# A nanobody interface on a Micrococcales polyketide cyclase

The nanobody covered a surface of the Micrococcales polyketide cyclase where helices and strands brought aromatic side chains together, bordered by loops bearing acidic residues. All structures and binding effects described here were predicted by computation, and none was measured experimentally.

Target sequence: MSTFNALVITAEPGVPFVDMVREVDAPVADVFRAHTDPALVAQWVGPRELTMKIDSWDPKIGGTWAFTHTDPEGNVYGFRGVFHDVVPNQGIVRTFEFDGFPGHTSLERVELEDLGGRTRIRSHSVFQSQEDRDGMVASGMERGVREGYERMDELLGLRAS

Starting nanobody: QVQLQESGGGLVQAGGSLRLSCAASGSTFILFRMGWYRQAPGKEREFVATITLGGRPKYADSVKGRFTISRDNAKNTVYLQMNSLKPEDTAVYYCAVSVSAFARKEEEFDYWGQGTQVTVSS

This is the structural model for those sequences.
């Protein structure tokens, strides 16, 4: 019997950011590769019911990224941004924008902490306002992130799919 | 908070047309789905039409071919063009919106308008 590690999300009132913590039972190198190899990214990012198409994924300073998710009803959701830092096995800084909420760009830092064969992922996302943060949370962000990490576990062979 | 204001209701003769509008205000939320429901006196509220953020519509069978839903994302406004109106279309029409990408059913709409009366005389 297996269970997924908990996703902890903190969205404090009065500040425009979201913090998340998730442990993965894999080495940092595997987790980092899952974030940077577009063939792997396409297999885990987002909710289980959505299909992903990567339009660009260039994980280096100044590189762009863009993808779409398509739901079972055929609705298409587009996302894009720019990588501002990519440090092997340590972390990523990038911008994030949803095509359905144009101009409401946020900034995300993802840090990978080595736990000795396991990884703690810490993310810190900063929005232009608390209202932008709240709108993104209401959109279903937690489910998308939680299911994504569950799919990453499966991709890395940590759980049966 | 999202506040919804319907307009465009009124009295029309059978065979006529009306266009309903619903403007959403007071919110930075993403309006993933907007829709129209209606309730005639003594009846349960029923689905009329919905439209997604990307413009994909869905209609109740009873209005298909006569009603057209559309939206203007820049104005956060949804419209219902009602043609070939019948006395059976008489009801209070309610606007509804969902701020979640996963909401697909009536019970998952987050905000509702106060309604606008449509009366179709024979």

Numbering ran sequentially along each chain, not by an antibody scheme. In the nanobody's first binding loop, CDR1, I30 lay against target F98 and F101, F32 met target Y77, F98 and S139, and R33 formed a salt bridge with target E73. From CDR2, T52 hydrogen-bonded to target N75. From CDR3, F102 rested against target P47, G140 and R143.

Each variant introduced replacements into the incumbent, the best nanobody so far, and was compared with it.

## CDR1 and CDR2 at the aromatic patch

The variant combining I30->P and T52->S was a better predicted binder than the starting design. In CDR1, proline kept isoleucine's contact with target F101 but gave up F98, while in CDR2 the smaller serine preserved the hydrogen bond to target N75. Binder F29 shifted from target D134 and A138 to F101, M136 and S139, and binder T28 lost its hydrogen bond to the target E131 backbone. Proline may have shaped CDR1 to give F29 a more hydrophobic seat, although neither replacement was tested alone. Both were carried forward.

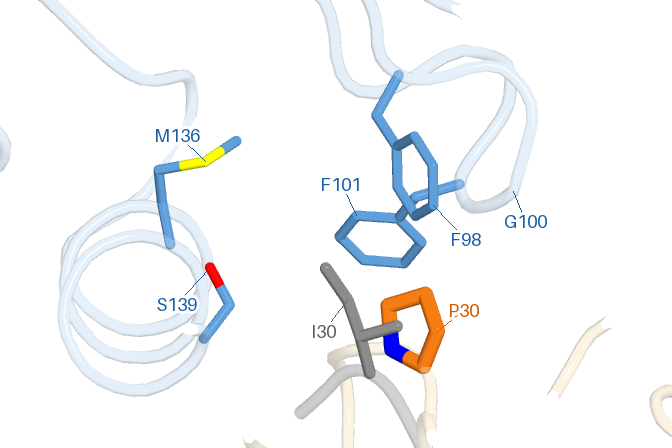
Binder I30->P is shown with the old side chain in gray, the new one in orange, and target F98, G100, F101, M136 and S139 in blue. Throughout, dashed lines are the polar contacts of just the one model drawn; a bond that most other predictions lack is treated as absent in the text.

## CDR3 and the target's acidic loops

F102->E, in CDR3, was predicted to destabilize the complex severely. The phenylalanine had lain against target P47, E49, G140 and R143, whereas the glutamate variant could not be placed reliably. Exchanging a broad nonpolar ring for a negative charge near target E49 probably cost packing and added repulsion. F102 stayed.

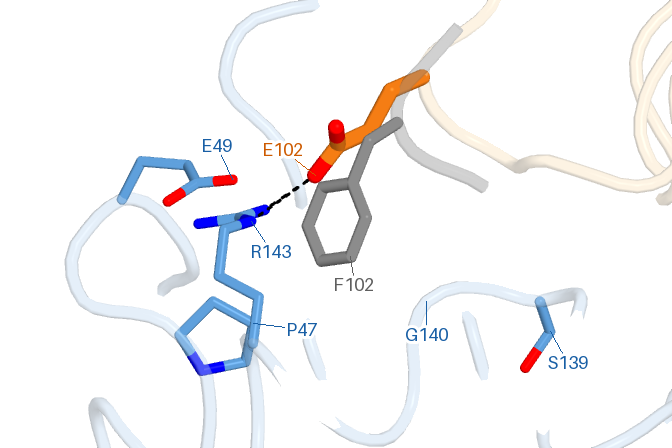
Binder F102->E is shown with target P47, E49, S139, G140 and R143.

With R104->A, computed binding went down. In the incumbent, this CDR3 arginine formed salt bridges with target D71 and E73; alanine only grazed E73. Binder R33 gained a bridge to target D71 and binder S100 a hydrogen bond to the target S139 backbone, but these apparently did not make up for the long, positive side chain. Arginine was retained.

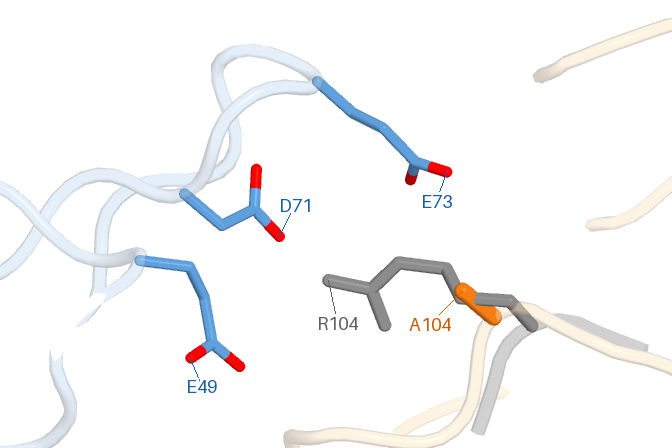
Binder R104->A appears beside target E49, D71 and E73.

Pairing S52->T with R104->N gave a far poorer predicted binder, which was discarded. Threonine kept the hydrogen bond to target N75 and added packing there, while asparagine lost the salt bridges to target D71 and E73. The missing charge was a plausible cause, but a cost from threonine could not be excluded.

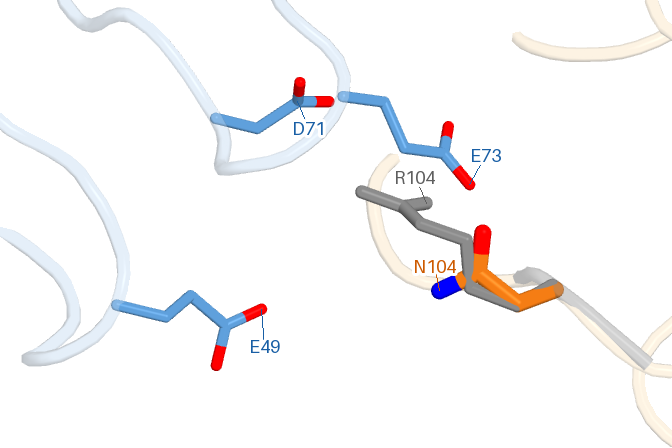
Binder R104->N is drawn with target E49, D71 and E73.

R33->P together with S52->D was predicted to diminish binding greatly. Binder R33 had paired with target E73 and binder S52 had hydrogen-bonded to target N75; the variant had no dependable binding arrangement. Removing a positive charge and adding a negative one probably suited this acidic region poorly, and proline may also have strained the backbone. Neither was kept.

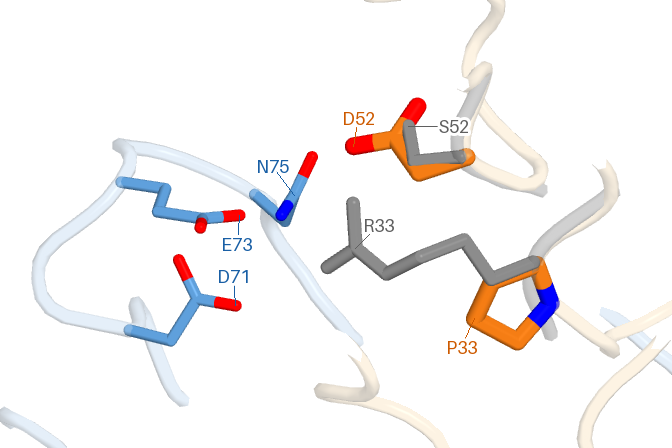
Binder R33->P and S52->D, laid onto the earlier design's pose, are shown with target D71, E73 and N75.

Computed binding fell sharply with P30->I and F102->M, leaving the incumbent in place. Binder P30 had touched target F101, and binder F102 had occupied the site between target P47 and R143. The variant's position was too uncertain to assign new contacts. Flexible methionine may have substituted poorly for a flat ring, but the CDR1 reversion could also have contributed.

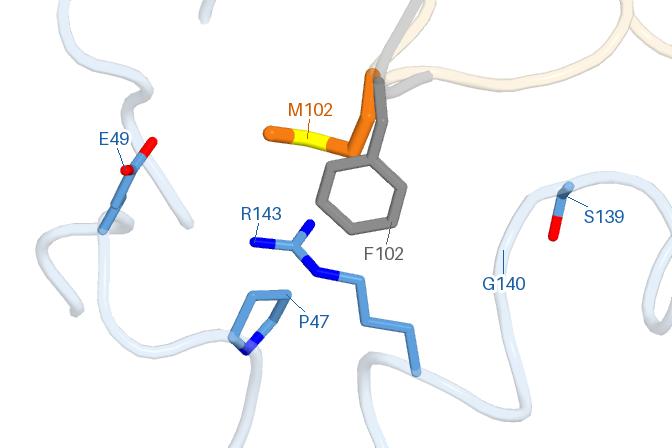
Binder F102->M appears with target P47, E49, S139, G140 and R143.

The CDR3 replacements V99->N and F102->L were predicted to destabilize the complex strongly and were dropped. Asparagine lay against target A138, which valine had only brushed. Leucine still reached target P47 and R143 but lost E49 and G140, and binder R56 lost a hydrogen bond to the target G74 backbone. Incomplete filling of the phenylalanine site was a reasonable explanation, though the two replacements were not separated.

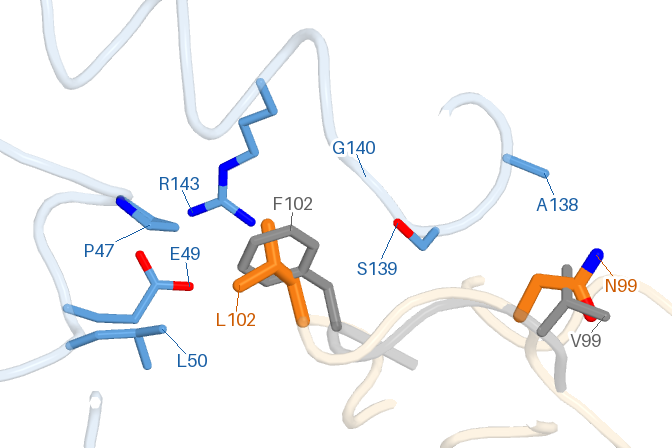
Binder F102->L and V99->N are shown with target P47, E49, L50, A138, S139, G140 and R143.

## The periphery and the central CDR3 contacts

F109->M was predicted to boost binding and became part of the incumbent. Neither side chain at this late CDR3 position made a persistent contact with the target. Binder R104, however, added a salt bridge to target E49 alongside those to D71 and E73. The benefit was therefore probably indirect, perhaps through a change in how the loop sat.

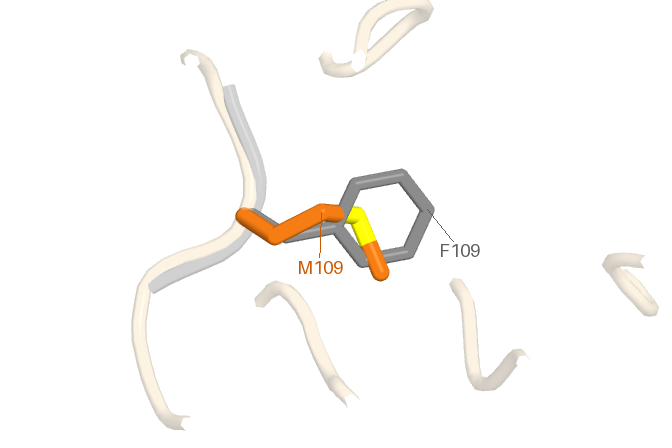
Binder F109->M is shown with no target residue close enough to be drawn.

A variant carrying S27->D and S52->D was a much poorer predicted binder and was set aside. Binder S27, in CDR1, had lightly touched target E131, and binder S52 had bonded to target N75. No reliable complex emerged. Both aspartates brought negative charge toward acidic parts of the target, so repulsion at either site was plausible.

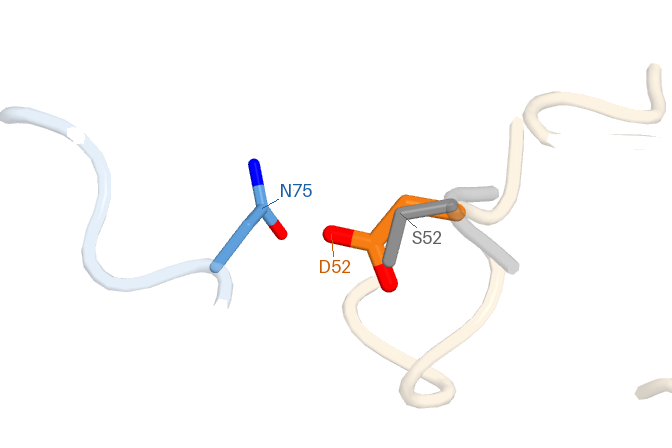
Binder S52->D is drawn beside target N75.

Combining F102->E with R104->H sent computed binding steeply down, and the incumbent stood. The replacements removed both the ring near target P47 and the arginine that bridged target E49, D71 and E73, leaving no well-defined docking. Histidine, shorter and mostly neutral, was an unlikely substitute for arginine, but F102->E had already caused a large predicted loss alone.

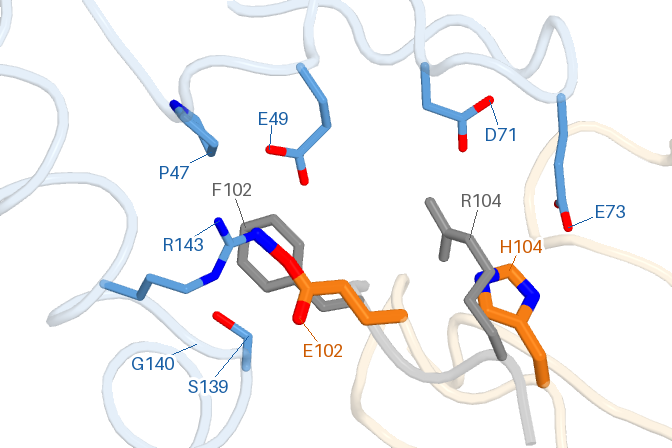
Binder F102->E and R104->H appear with target P47, E49, D71, E73, S139, G140 and R143.

S100->G with A101->S was predicted to diminish binding severely, and neither was adopted. Binder S100 had skimmed target A138 and S139, while the backbone of binder A101 had hydrogen-bonded to that of target S139. The variant yielded no trustworthy contacts. Glycine may have loosened this stretch of CDR3, or serine's hydroxyl may have been ill-suited near target Y77.

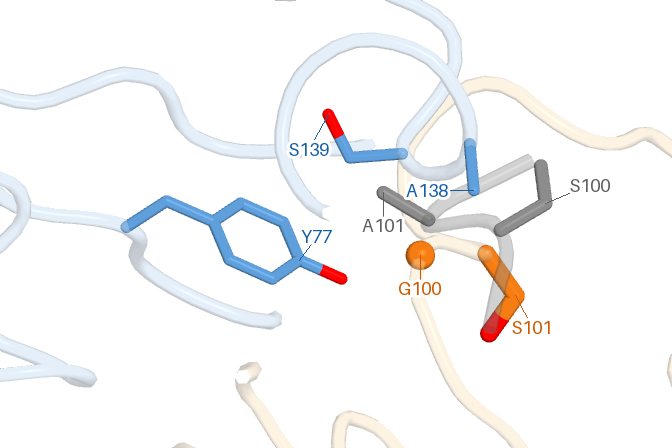
Binder A101->S and S100->G are shown with target Y77, A138 and S139.

## The aromatic patch and its neighboring helix

F29->L, in CDR1, produced a poorer predicted binder, so F29 remained. Leucine kept contact with target F101 and G135 but exchanged M136 and S139 for E131. Binder V99 also lost contact with target A138, and binder R104 lost its bridge to target E49. The smaller, branched side chain apparently could not span the helical surface as the ring had.

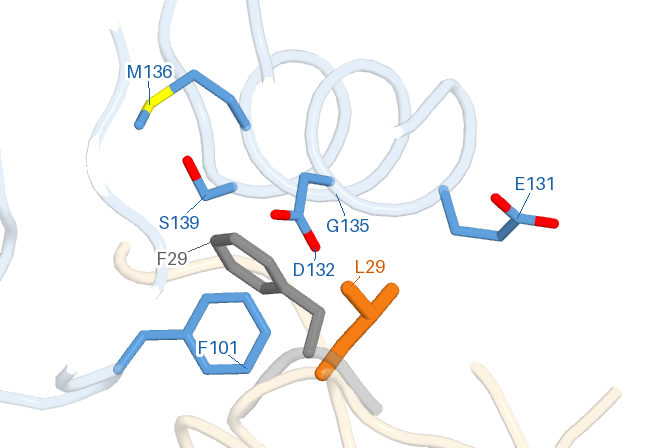
Binder F29->L is drawn with target F101, E131, D132, G135, M136 and S139.

When F29->L was joined by P30->A, computed binding dropped far below that of the incumbent. Leucine met target F98, F101 and G135, again missing M136 and S139. Alanine lost proline's contact with target F101 and only brushed F98. The larger loss than with F29->L alone suggested that proline contributed packing or loop rigidity. The pair was rejected.

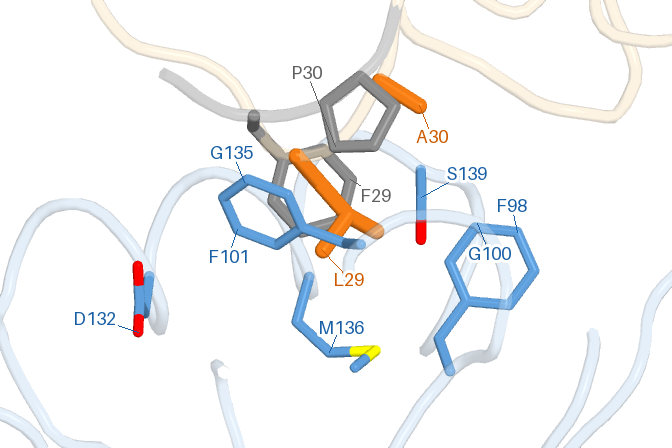
Binder F29->L and P30->A appear with target F98, G100, F101, D132, G135, M136 and S139.

L53->G was predicted to destabilize the complex greatly and was not kept. This CDR2 leucine had rested against target F98, and without it the nanobody could not be positioned with confidence. Glycine presumably removed hydrophobic cover from the aromatic patch and may also have made the loop more mobile.

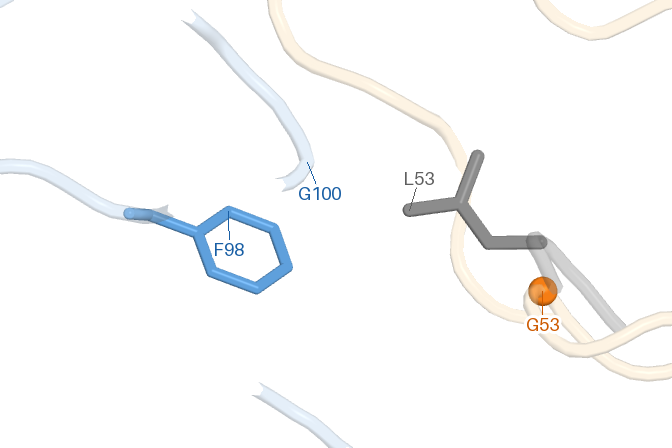
Binder L53->G is shown beside target F98 and G100.

The combination of F29->L and F102->M made a far poorer predicted binder, and both phenylalanines stayed. One ring had lain by target F101 and M136, the other by target P47 and R143; no credible arrangement was found without them. Because F29->L alone had cost less, methionine at binder position 102 probably added to the loss.

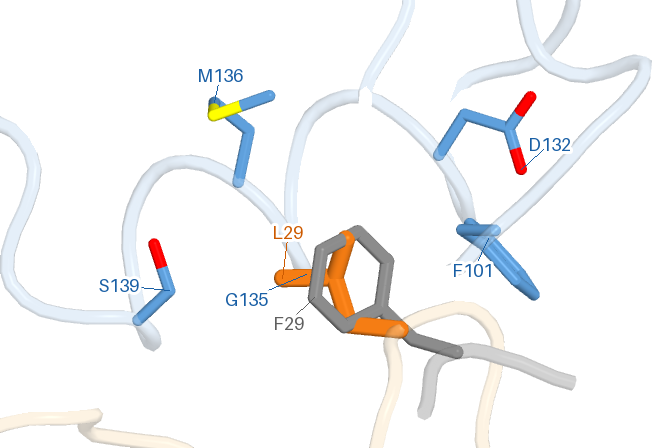
Binder F29->L appears with target F101, D132, G135, M136 and S139.

Computed binding declined with G26->R, which was not carried forward. Glycine at this edge of CDR1 had been in marginal contact with target E131, but arginine found no lasting partner despite its complementary charge. Binder F29 lost target M136 and S139, and binder R104 lost target E49, although binder P30 gained target F98. Replacing glycine may have altered the backbone shape that seated F29.

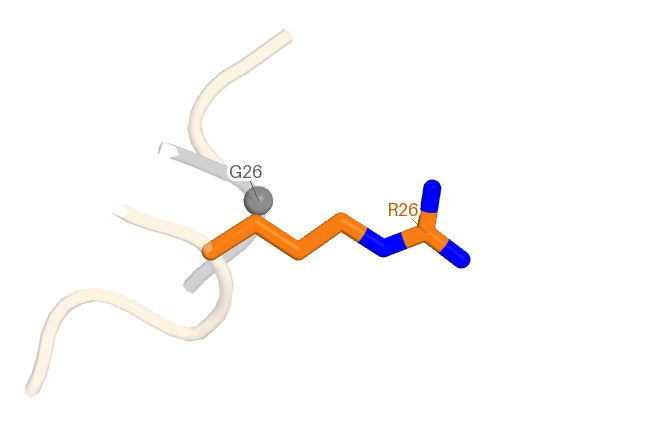
Binder G26->R is shown without target residues, none being near enough to draw.

## CDR3 around target S139 and G140

F102->V was predicted to diminish binding drastically, and the incumbent was unchanged. The ring's contacts with target P47, E49, G140 and R143 gave way to an unresolved placement. Valine preserved nonpolar character but was much shorter, suggesting that this site required size and shape as well as hydrophobicity.

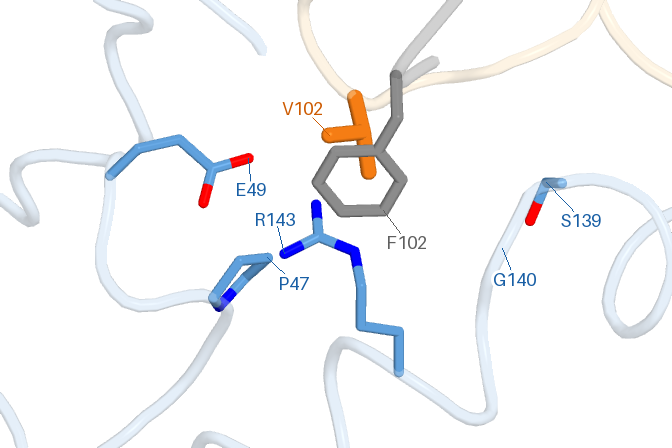
Binder F102->V is drawn with target P47, E49, S139, G140 and R143.

S98->A together with A101->M was predicted to stabilize the complex, and both were kept. Binder position 98 made no sustained target contact before or after. Binder M101 preserved the backbone hydrogen bond to target S139 and reached the ring of target Y77. This added nonpolar contact was a plausible source of the gain, although an indirect effect of S98->A remained possible.

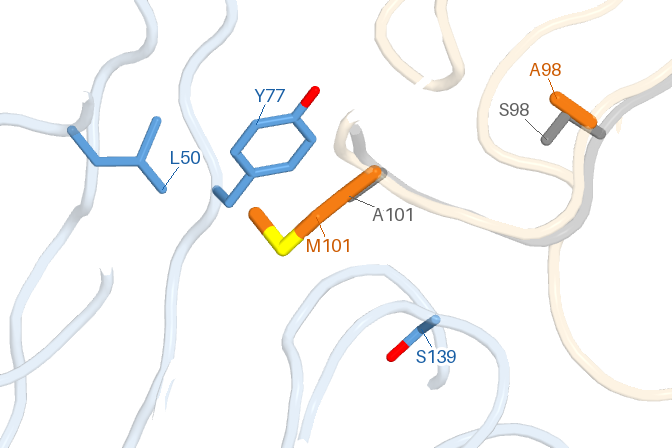
Binder A101->M and S98->A appear with target L50, Y77 and S139.

## The interface as a whole

The best design carried I30->P, T52->S, S98->A, A101->M and F109->M. It was a far better predicted binder than the starting nanobody, and its interface was modelled with confidence.

Final nanobody: QVQLQESGGGLVQAGGSLRLSCAASGSTFPLFRMGWYRQAPGKEREFVATISLGGRPKYADSVKGRFTISRDNAKNTVYLQMNSLKPEDTAVYYCAVAVSMFARKEEEMDYWGQGTQVTVSS

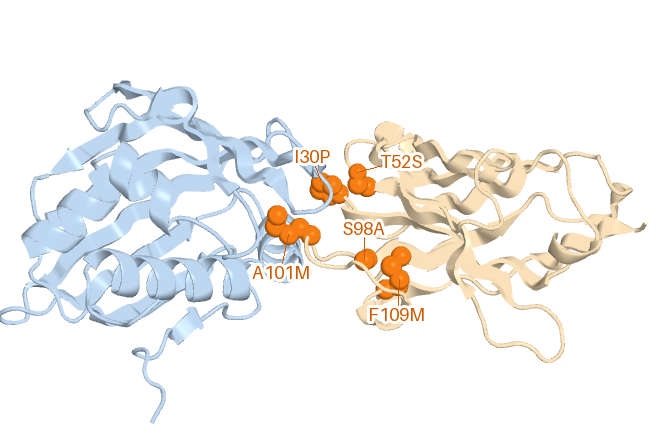
The whole final complex is shown with the target in pale blue, the binder in pale orange, and side chains that differ from the start as orange spheres.

The predictions favored large nonpolar side chains at the main packing sites: binder F102 against target P47, G140 and R143, binder F29 across target F101 and M136, and binder L53 on target F98. Proline suited binder position 30. Methionine at binder position 101, tested only with A98, joined the unvaried binder F32 against target Y77 while keeping the backbone bond to target S139. Away from direct contact, methionine was preferred to phenylalanine at binder position 109.

Along the acidic loops, the predictions favored positive charge, with binder R104 bridging target E49, D71 and E73 and binder R33 pairing with E73, plus a small neutral hydrogen-bonding residue, binder S52, at target N75. They disfavored every tested replacement of binder F29, L53, F102 or R104, arginine in place of binder G26, and variants that put acidic side chains near the target's own or glycine at binder position 53 or 100.